# Reshaping an antibody against a bacterial SCP orthologue domain

A leucine juts from a helix of the target, a greasy knob in a site otherwise rich in arginine and glutamate. The target is a bacterial SCP orthologue domain-containing protein from Actinomycetes, possibly just one domain of it, and the binder is an antibody Fv. All structures and binding effects described here are computed, and none is measured at the bench.

Target sequence: MARRRIDPGEGELALAAWQRGEATPAQVRTAVRYGLQTLADRAPGTSVEVRVPPAGVVQVIEGPRHTRGTPPNVVETNPDTFLALATGQTSWPDAVGSGAVTASGSRANLTGWLPLWP

Starting antibody: VH: EVQLVQSGAEVKKPGASVKVSCKASGYDLRYDAYHWVRQAPGQGLEWIGGIILLLDKIVYRRKFQGRVTMTADTSTSTVYMELSSLRSEDTAVYYCARSAAFSQFNVWGQGTLVTVSS VL: DVQVTQSPSSLSASVGDRVTITCRSSQSLEDDDGDNFLSWYLHKPGKAPQLLIYEASYRESGVPDRFSGSGSGTDFTLTISSLQPEDFATYYCMQTLSPPRTFGQGTKVEIK

A model of the two together, with the target as the first chain:
């Protein structure tokens, strides 16, 4: 079964706790899942996989579907980096340049969709 | 630093109501949950209810349903608990507590003694 | 409603002793991600309760490392590795999985 959608109010509360440095591990995961859900809602598609272990994974961005036998387009990062990108505390070029985000595949670029919440 | 400062001790007769206030100075009430917990003499801690303004959500423990009303005033950063139809067994110290959403209670008020005597 | 029950109800101990308190839940407090929604509090007469442990095993900021929490599912433990004079108090577990919030009945730790 697919994961339950995060209620926007619950997502906002978890995000606020993270921004204050007060989020528990469970709340960090909720905030990340809320962000991934928001990204997928704004950039629907299946051309890029965004991975934020252990919190979750989504498919995003319209474009050619991944063909079996070719490298997928994958963005992988950690929860704190994802939330920093989503809130505008860091930028895509900085996060990729520092190694905090790993982007592989020719279409693995979230620049046009971040931040989610300036 | 977030503090919860409660109103002073109250002496009430059976059948009356009491309204206890809890001021959360320096804090935006919308982004946390606020709870009321009491301890009667010789007894353990008992959760009464909680309020989350962002979610427009209030939950009362069943035994208090119909006698308790919880409200908040964002302009004064104050939450309130009113308990009606008081009985001697309602004599207790009443605490307010803060949590991120419905997580652990990390900040507590100093407590308000309510004494119900004939 | 989720009920939590503590054991023992009281104990006598000396400074330096290892103290173990258990909390058992009527249903699992573990979510699909393996998070366990149980917290532990210390309460002294005349003072507000104090958070010690959250999500079963995480120590709150400022809490001494002699306090630790463990367990999952329905069975949880608070351990005080070397009891100090300031640790004589009543201890409560509380489940935070679902409303209503429910506390254990408390464990009073008294000086021997």
């Amino acid at each position: 079964m697919a994961r339950r959608r995060i209620d926007p109010g619950e997502g906002e509360l978890a995000l606020a706790a993270w921004q204050r440095g007060e989020a528990t591990p469970a709340q960090v995961r909720t905030a990340v899942r809320y962000g991934l859900q928001t990204l997928a809602d704004r950039a629907p598609g299946t051309s890029v996989e965004v991975r934020v272990p252990p919190a979750g994974v989504v498919q995003v961005i319209e474009g050619p579907r991944h063909t079996r036998g070719t490298p997928p387009n994958v963005v992988e990062t950690n929860p704190d980096t994802f939330l920093a990108l989503a809130t505008g505390q860091t930028s895509w070029p900085d996060a990729v340049g520092s190694g905090a985000v790993t982007a592989s595949g020719s279409r693995a670029n979230l620049t046009g969709w971040l931040p989610l919440w300036p | 630093e977030v503090q919860l400062v409660q109103s002073g001790a109250e002496v009430k007769k059976p059948g009356a109501s009491v309204k206890v206030s809890c001021k959360a100075s320096g804090y935006d009430l919308r982004y946390d949950a606020y709870h009321w917990v009491r301890q009667a003499p010789g007894q353990g801690l008992e959760w009464i209810g909680g309020i989350i303004l962002l979610l427009d959500k209030i939950v009362y423990r069943r035994k208090f349903q119909g006698r308790v009303t919880m409200t908040a005033d964002t302009s004064t950063s104050t939450v309130y608990m009113e308990l009606s139809s008081l009985r001697s067994e309602d004599t207790a110290v009443y605490y307010c507590a803060r949590s991120a959403a419905f997580s652990q209670f990390n900040v507590w008020g100093q407590g308000t003694l309510v004494t119900v005597s004939s | 409603d989720v009920q939590v029950t503590q054991s023992p109800s009281s104990l006598s101990a000396s400074v330096g002793d290892r103290v173990t308190i258990t909390c058992r839940s009527s249903q699992s407090l573990e979510d699909d991600d393996g998070d366990n929604f149980l917290s532990w509090y210390l309460h002294k007469p005349g003072k507000a309760p104090q958070l010690l442990i959250y999500e079963a095993s995480y120590r709150e900021s400022g809490v001494p490392d002699r306090f630790s929490g463990s367990g999952s599912g329905t069975d949880f433990t608070l351990t005080i590795s070397s009891l100090q004079p300031e640790d004589f108090a009543t201890y409560y577990c509380m489940q935070t999985l679902s409303p209503p919030r429910t506390f254990g009945q408390g464990t009073k730790v008294e000086i021997k």

Numbering runs sequentially along each chain and follows no antibody scheme. Antibody residues are marked heavy or light.

The knob is target Leu13, and heavy Ile52, Leu54 and Leu55 of CDR-H2 gather around it. Heavy Asp32 and Arg98 form salt bridges with target Arg20 and Glu22, respectively. The light chain covers target Thr24 to Ala26 and offers aspartates to target Arg3, Arg29 and Arg33. Each variant is built on, and compared with, the best design so far, called the incumbent.

## Heavy arginine 98 to aspartate, light aspartate 33 to glutamine and light aspartate 35 to tyrosine

With these three swaps, computed binding goes down sharply. In the incumbent, heavy Arg98 pairs with target Glu22, light Asp33 with target Arg3 and Arg33, and light Asp35 with target Arg29. The variant has no reliable pose. Losing those charge pairs probably outweighs any relief of repulsion between heavy Arg98 and target Arg20, though no single swap can be blamed.

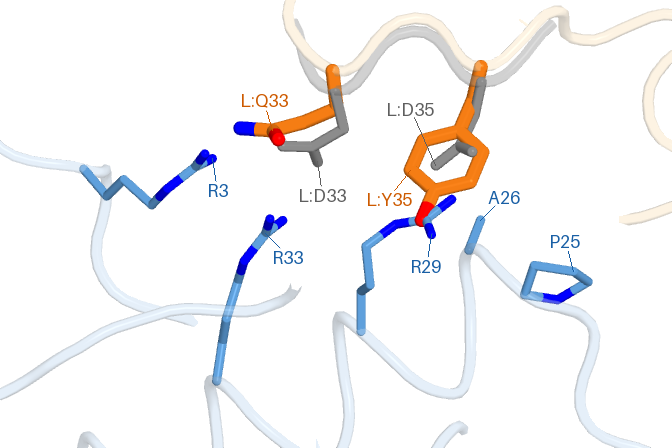
Light aspartate 33 to glutamine and aspartate 35 to tyrosine are overlaid on the incumbent's pose, with old side chains gray, new ones orange, and target residues including Arg3, Arg29 and Arg33 blue. Dashes in these pictures mark polar contacts in a single prediction; the text counts only contacts that most of the models share.

## Heavy leucine 55 to asparagine

This variant is predicted to bind far more weakly. The leucine rests against target Gly9 and Leu13, whereas with asparagine the antibody cannot be placed with confidence. An amide is similar in size but polar, and probably suits this nonpolar patch poorly.

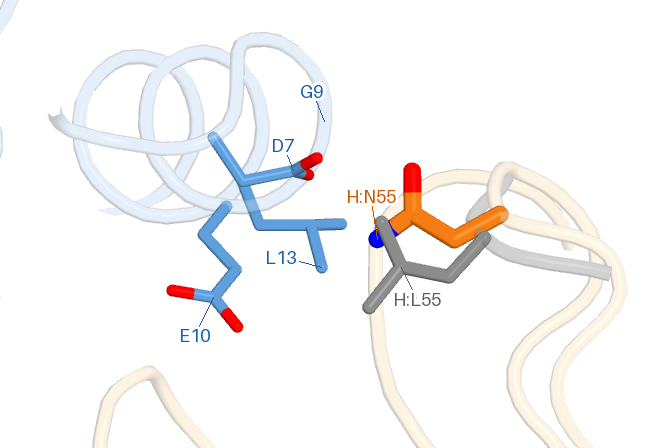
Heavy leucine 55 to asparagine is overlaid on the incumbent's pose near target Gly9, Glu10 and Leu13.

## Heavy isoleucine 52 to valine

The modelled interaction gets much weaker with this swap. The isoleucine touches target Leu13, and the variant yields no dependable pose. Valine is still hydrophobic and only one carbon smaller, so the contacts do not explain so large a drop in this background.

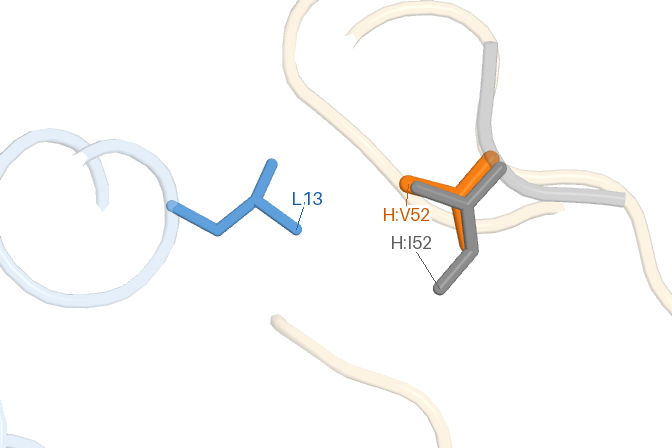
Heavy isoleucine 52 to valine is overlaid on the incumbent's pose beside target Leu13.

## Heavy leucine 54 to tyrosine

By the model, the tyrosine variant is far less likely to bind. The leucine leans on target Leu13, and no trustworthy arrangement emerges after the swap. A long, rigid ring with a hydroxyl tip may fit badly against the helix.

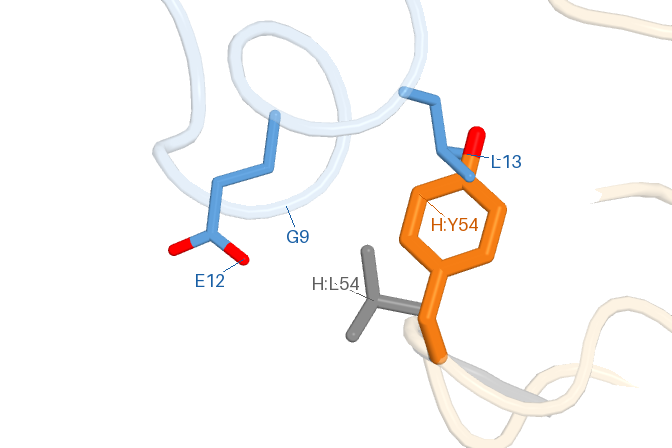
Heavy leucine 54 to tyrosine is overlaid on the incumbent's pose near target Gly9, Glu12 and Leu13.

## Light aspartate 35 to isoleucine

Computed binding falls steeply with isoleucine here. The aspartate contacts target Ala26 and forms a salt bridge with target Arg29, while the variant's placement is uncertain. Isoleucine could offer nonpolar contact but cannot balance an arginine, which suggests that the charge matters. The starting design remains the incumbent.

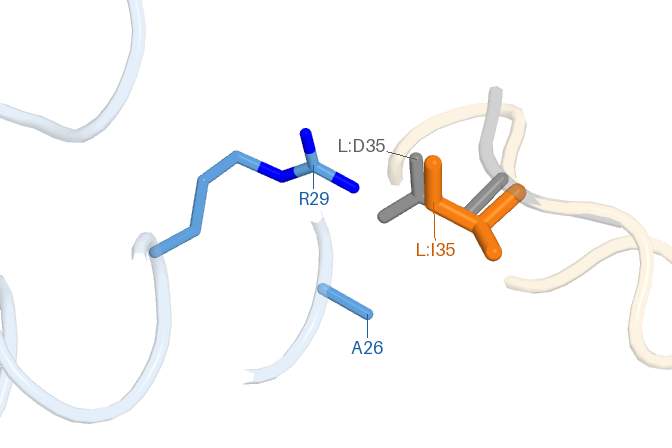
Light aspartate 35 to isoleucine is shown with target Ala26 and Arg29.

## Heavy phenylalanine 105 to isoleucine

This variant is predicted to bind more tightly and becomes the incumbent. Neither side chain at this CDR-H3 position keeps a contact with the target. Nearby, however, heavy Ala101 now meets target Leu13, and heavy Phe102 meets target Glu10. Meanwhile heavy Ile52 leaves target Leu13, and light Asp35 leaves target Ala26. The benefit seems indirect, perhaps because a smaller residue lets the loop settle differently.

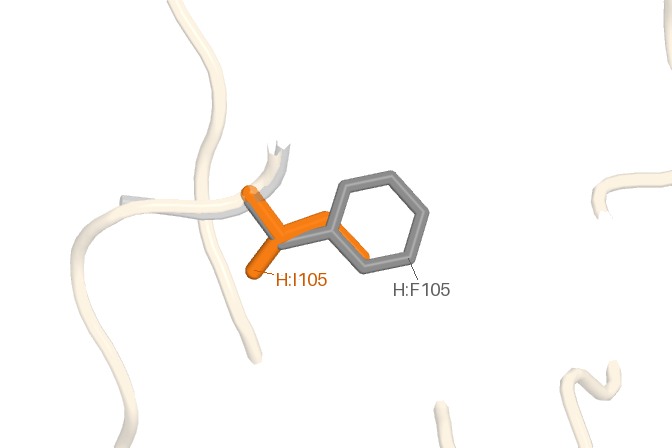
Heavy phenylalanine 105 to isoleucine is shown with no target residue near enough to draw.

## Heavy alanine 33 to glycine, heavy alanine 101 to glycine and light proline 99 to aspartate

Together these swaps make the modelled interaction stronger, and all three are carried forward. Heavy Ala101 presses on target Leu13, whereas glycine only grazes target Leu13, Arg20 and Gln27. The other two positions make no lasting target contact before or after.

Heavy Ile52 regains target Leu13, light Asp35 regains target Ala26, and heavy Ala100 settles against target Glu22, although heavy Phe102 loses target Glu10. Greater backbone freedom may help the loops seat themselves, but this variant alone cannot divide the credit.

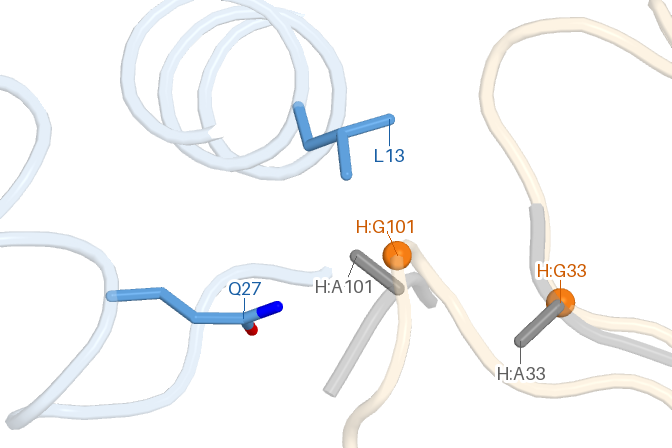
Heavy alanine 101 to glycine and alanine 33 to glycine are shown with target Leu13 and Gln27.

## Heavy aspartate 32, heavy alanine 100 and light aspartate 33, each to glutamine

The triple glutamine variant is much less likely to bind, by the model. Heavy position 32 gives up its salt bridge with target Arg20 and merely brushes target Glu22. Heavy position 100 trades its backbone hydrogen bond to target Gln27 for a bond to the backbone of target Glu22, and touches target Thr24. Light position 33 reaches target Arg4 and Ile6, but its salt bridge with target Arg33 becomes a hydrogen bond.

The pose shifts, and heavy Arg98 parts from target Glu22. Neutral contacts appear to be poor replacements for charge pairs, although the swaps are not tested separately.

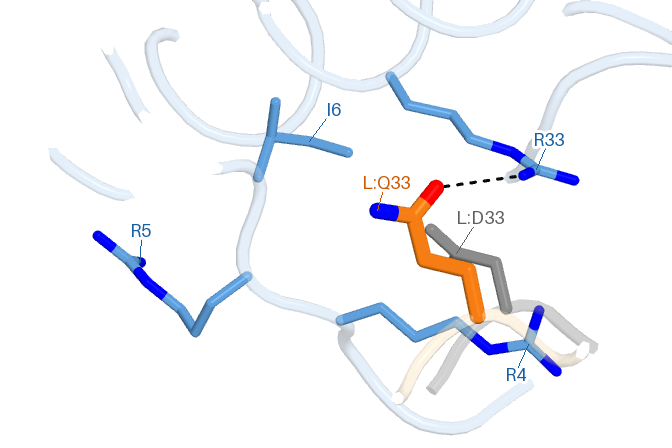
Light aspartate 33 to glutamine is shown near target Arg4, Ile6 and Arg33, with the incumbent overlaid on the new pose.

## Heavy glycine 101 to alanine

Restoring alanine makes computed binding go down. Its methyl group sits against target Leu13, which glycine only skims, yet the added contact does not pay. This reversal isolates a benefit of glycine, plausibly its small size or flexible backbone, and glycine stays.

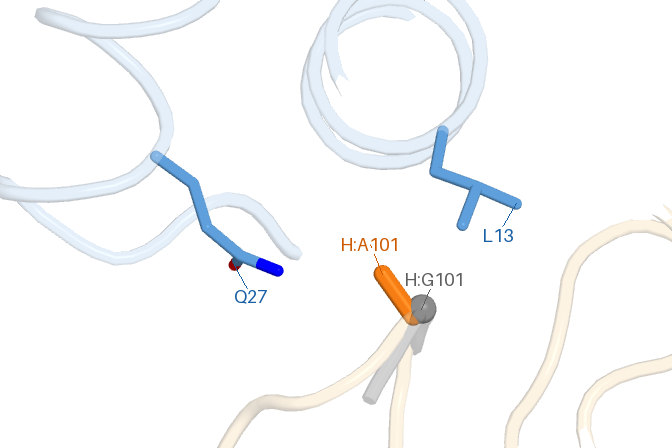
Heavy glycine 101 to alanine is shown with target Leu13 and Gln27.

## Heavy leucine 29 to isoleucine

The antibody is predicted to bind much more weakly after this swap. Neither residue holds a target contact, so the interface offers no explanation. Branching closer to the backbone might disturb CDR-H1, the loop that presents heavy Tyr31 and Asp32.

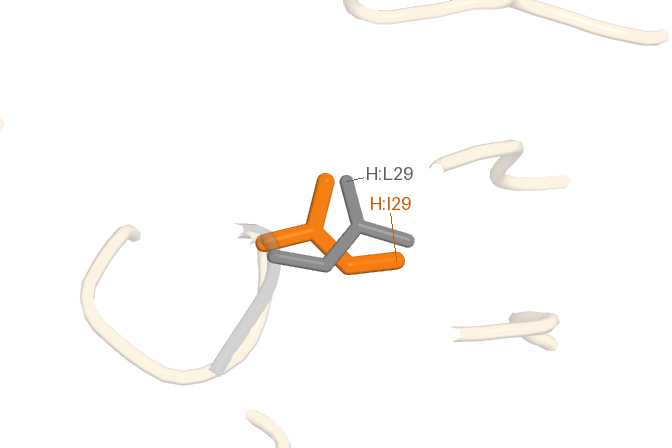
Heavy leucine 29 to isoleucine is shown with no target residue within drawing range.

## Heavy asparagine 106 to proline

With proline, the modelled interaction gets weaker. The asparagine lightly touches target Glu22, while proline has no persistent contact. The cost may come from losing that polar approach or from constraining the CDR-H3 backbone.

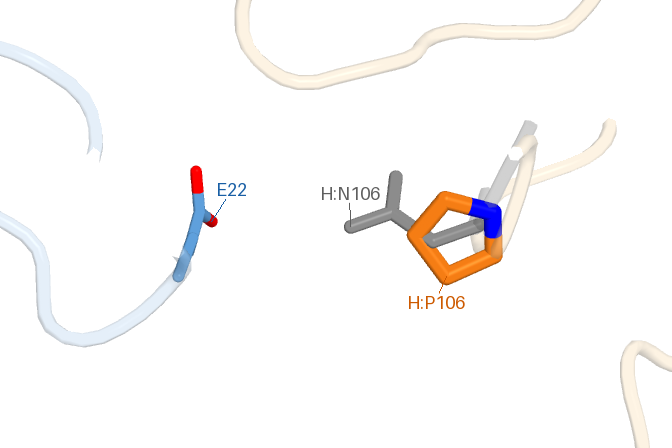
Heavy asparagine 106 to proline is shown with target Glu22.

## Heavy glycine 101 to alanine, light leucine 97 to tyrosine and light aspartate 99 to proline

This combination sends computed binding far down. Heavy Ala101 again meets target Leu13, but the antibody shifts and heavy Ala100 no longer rests on target Glu22. Neither light position engages the target steadily in either design. Because the drop exceeds that for alanine alone, one or both light swaps probably add an indirect cost.

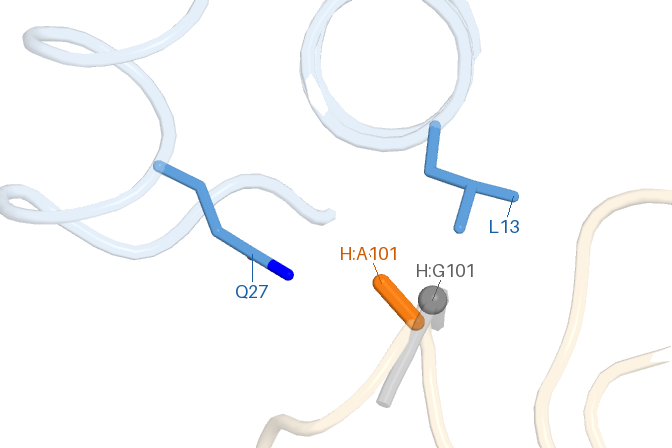
Heavy glycine 101 to alanine is shown in this variant beside target Leu13 and Gln27.

## Heavy alanine 100 to proline

Computed binding is essentially unchanged by this swap, and the incumbent keeps alanine. Both residues lie against target Glu22 and make a backbone hydrogen bond to target Gln27. Proline has no amide hydrogen, so its bond presumably uses the carbonyl oxygen.

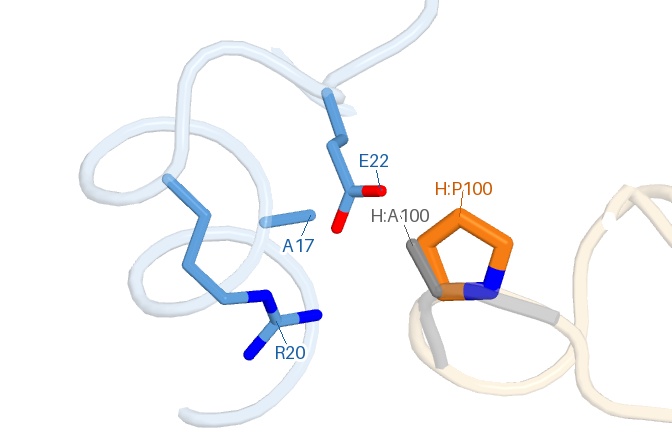
Heavy alanine 100 to proline is shown with target Ala17, Arg20 and Glu22.

## Heavy isoleucine 52 to valine and heavy phenylalanine 102 to tryptophan

By the model, this variant is more likely to bind, and it becomes the incumbent. Valine preserves the contact with target Leu13. Tryptophan just reaches target Gln27, where phenylalanine has no stable contact, but so faint a touch hardly explains the gain.

The same valine is very costly on its own in the starting design, so its effect evidently depends on context. Either the tryptophan or the swaps already adopted may accommodate it, and neither new swap earns the credit alone.

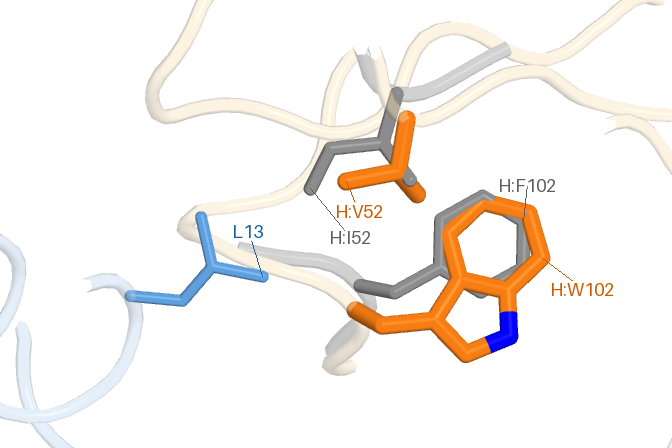
Heavy isoleucine 52 to valine and phenylalanine 102 to tryptophan are shown with target Leu13.

## Heavy leucine 55 to isoleucine

The isoleucine variant is predicted to bind more weakly. Leucine covers target Gly9, Glu10 and Leu13. Isoleucine misses Glu10, and neighbouring heavy Leu54 also loses target Gly9. Since the isomers are similarly hydrophobic, shape seems to matter here as well.

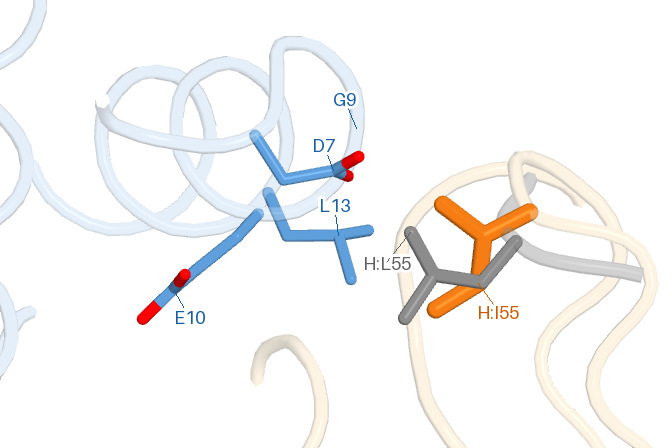
Heavy leucine 55 to isoleucine is shown with target Gly9, Glu10 and Leu13.

## Heavy glutamine 104 to serine

Serine leaves the modelled interaction about as strong as before and is not adopted. A glancing contact with target Thr24 disappears, while heavy Asn106 gains a hydrogen bond to target Glu22. These changes may cancel, or both may be minor.

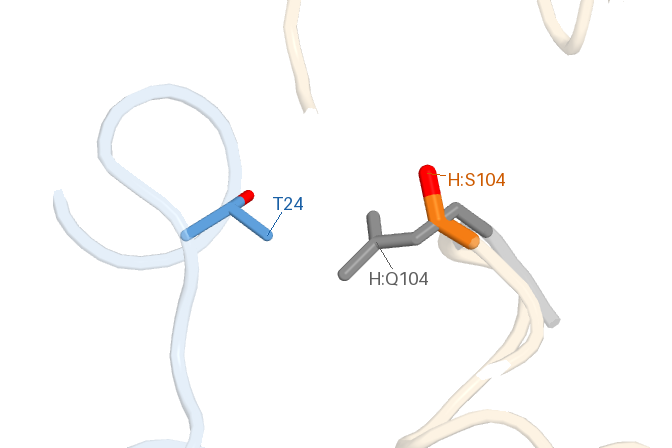
Heavy glutamine 104 to serine is shown with target Thr24.

## Heavy leucine 55 to tyrosine and light phenylalanine 37 to aspartate

Under these two swaps, computed binding drops a long way. In the incumbent, heavy Leu55 fits against target Gly9, Glu10 and Leu13, and light Phe37 covers target Ala26. The variant finds no convincing pose. Extra bulk at the helix or a charge beside the alanine could be responsible, and the two effects cannot be separated.

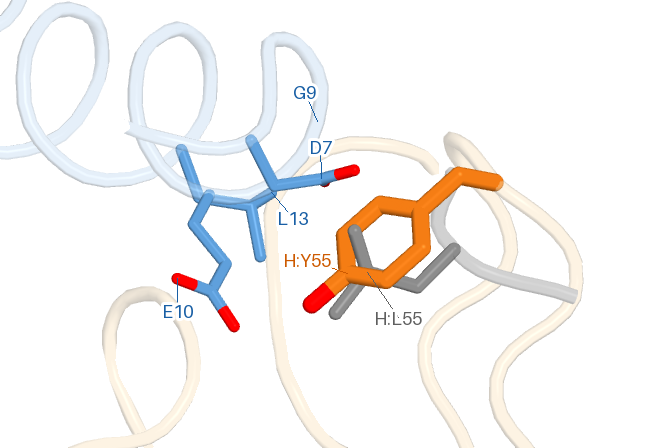
Heavy leucine 55 to tyrosine is overlaid on the incumbent's pose near target Gly9, Glu10 and Leu13.

## The resulting design

The best design overall is the variant that introduces heavy Val52 and Trp102. It also carries heavy Gly33, Gly101 and Ile105, and light Asp99. It is predicted to bind far more tightly than the start, with a confidently modelled interface.

Final antibody: VH: EVQLVQSGAEVKKPGASVKVSCKASGYDLRYDGYHWVRQAPGQGLEWIGGIVLLLDKIVYRRKFQGRVTMTADTSTSTVYMELSSLRSEDTAVYYCARSAGWSQINVWGQGTLVTVSS VL: DVQVTQSPSSLSASVGDRVTITCRSSQSLEDDDGDNFLSWYLHKPGKAPQLLIYEASYRESGVPDRFSGSGSGTDFTLTISSLQPEDFATYYCMQTLSDPRTFGQGTKVEIK

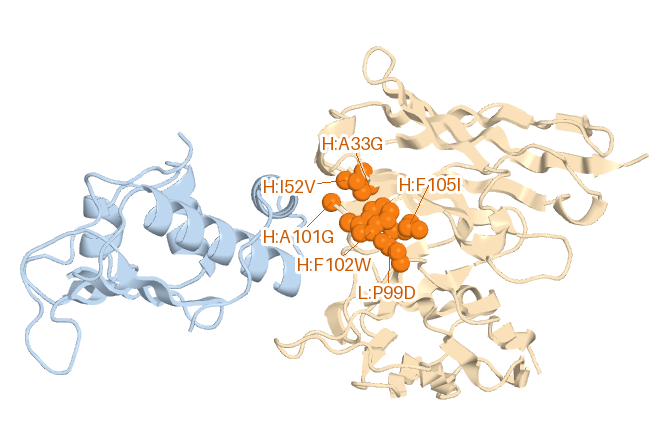
The final complex is shown with the target pale blue, the antibody pale orange, and side chains that differ from the start as orange spheres.

## What this target wants from a binder

The predictions favor a close hydrophobic fit around target Leu13, made by heavy Tyr31, leucines at heavy 54 and 55, and a branched aliphatic residue at heavy 52 whose best size depends on context. They also favor complementary charges: heavy Asp32 for target Arg20, heavy Arg98 for target Glu22, and light Asp33 and Asp35 for target Arg3, Arg29 and Arg33. Light Phe37, Tyr54 and Tyr58 lay aromatic rings over target Thr24 to Ala26, and light Glu55 adds hydrogen bonds, though none of these four is varied alone.

In CDR-H3, the model prefers glycine at heavy 101 and isoleucine at heavy 105, and accepts alanine or proline at heavy 100, both of which keep the backbone bond to target Gln27. Positions with little direct contact can move computed binding either way, and even isoleucine for heavy Leu29 is costly. The predictions argue against neutralizing or reversing the paired charges, against proline at heavy 106, and against replacing the CDR-H2 leucines with polar, aromatic or differently branched side chains.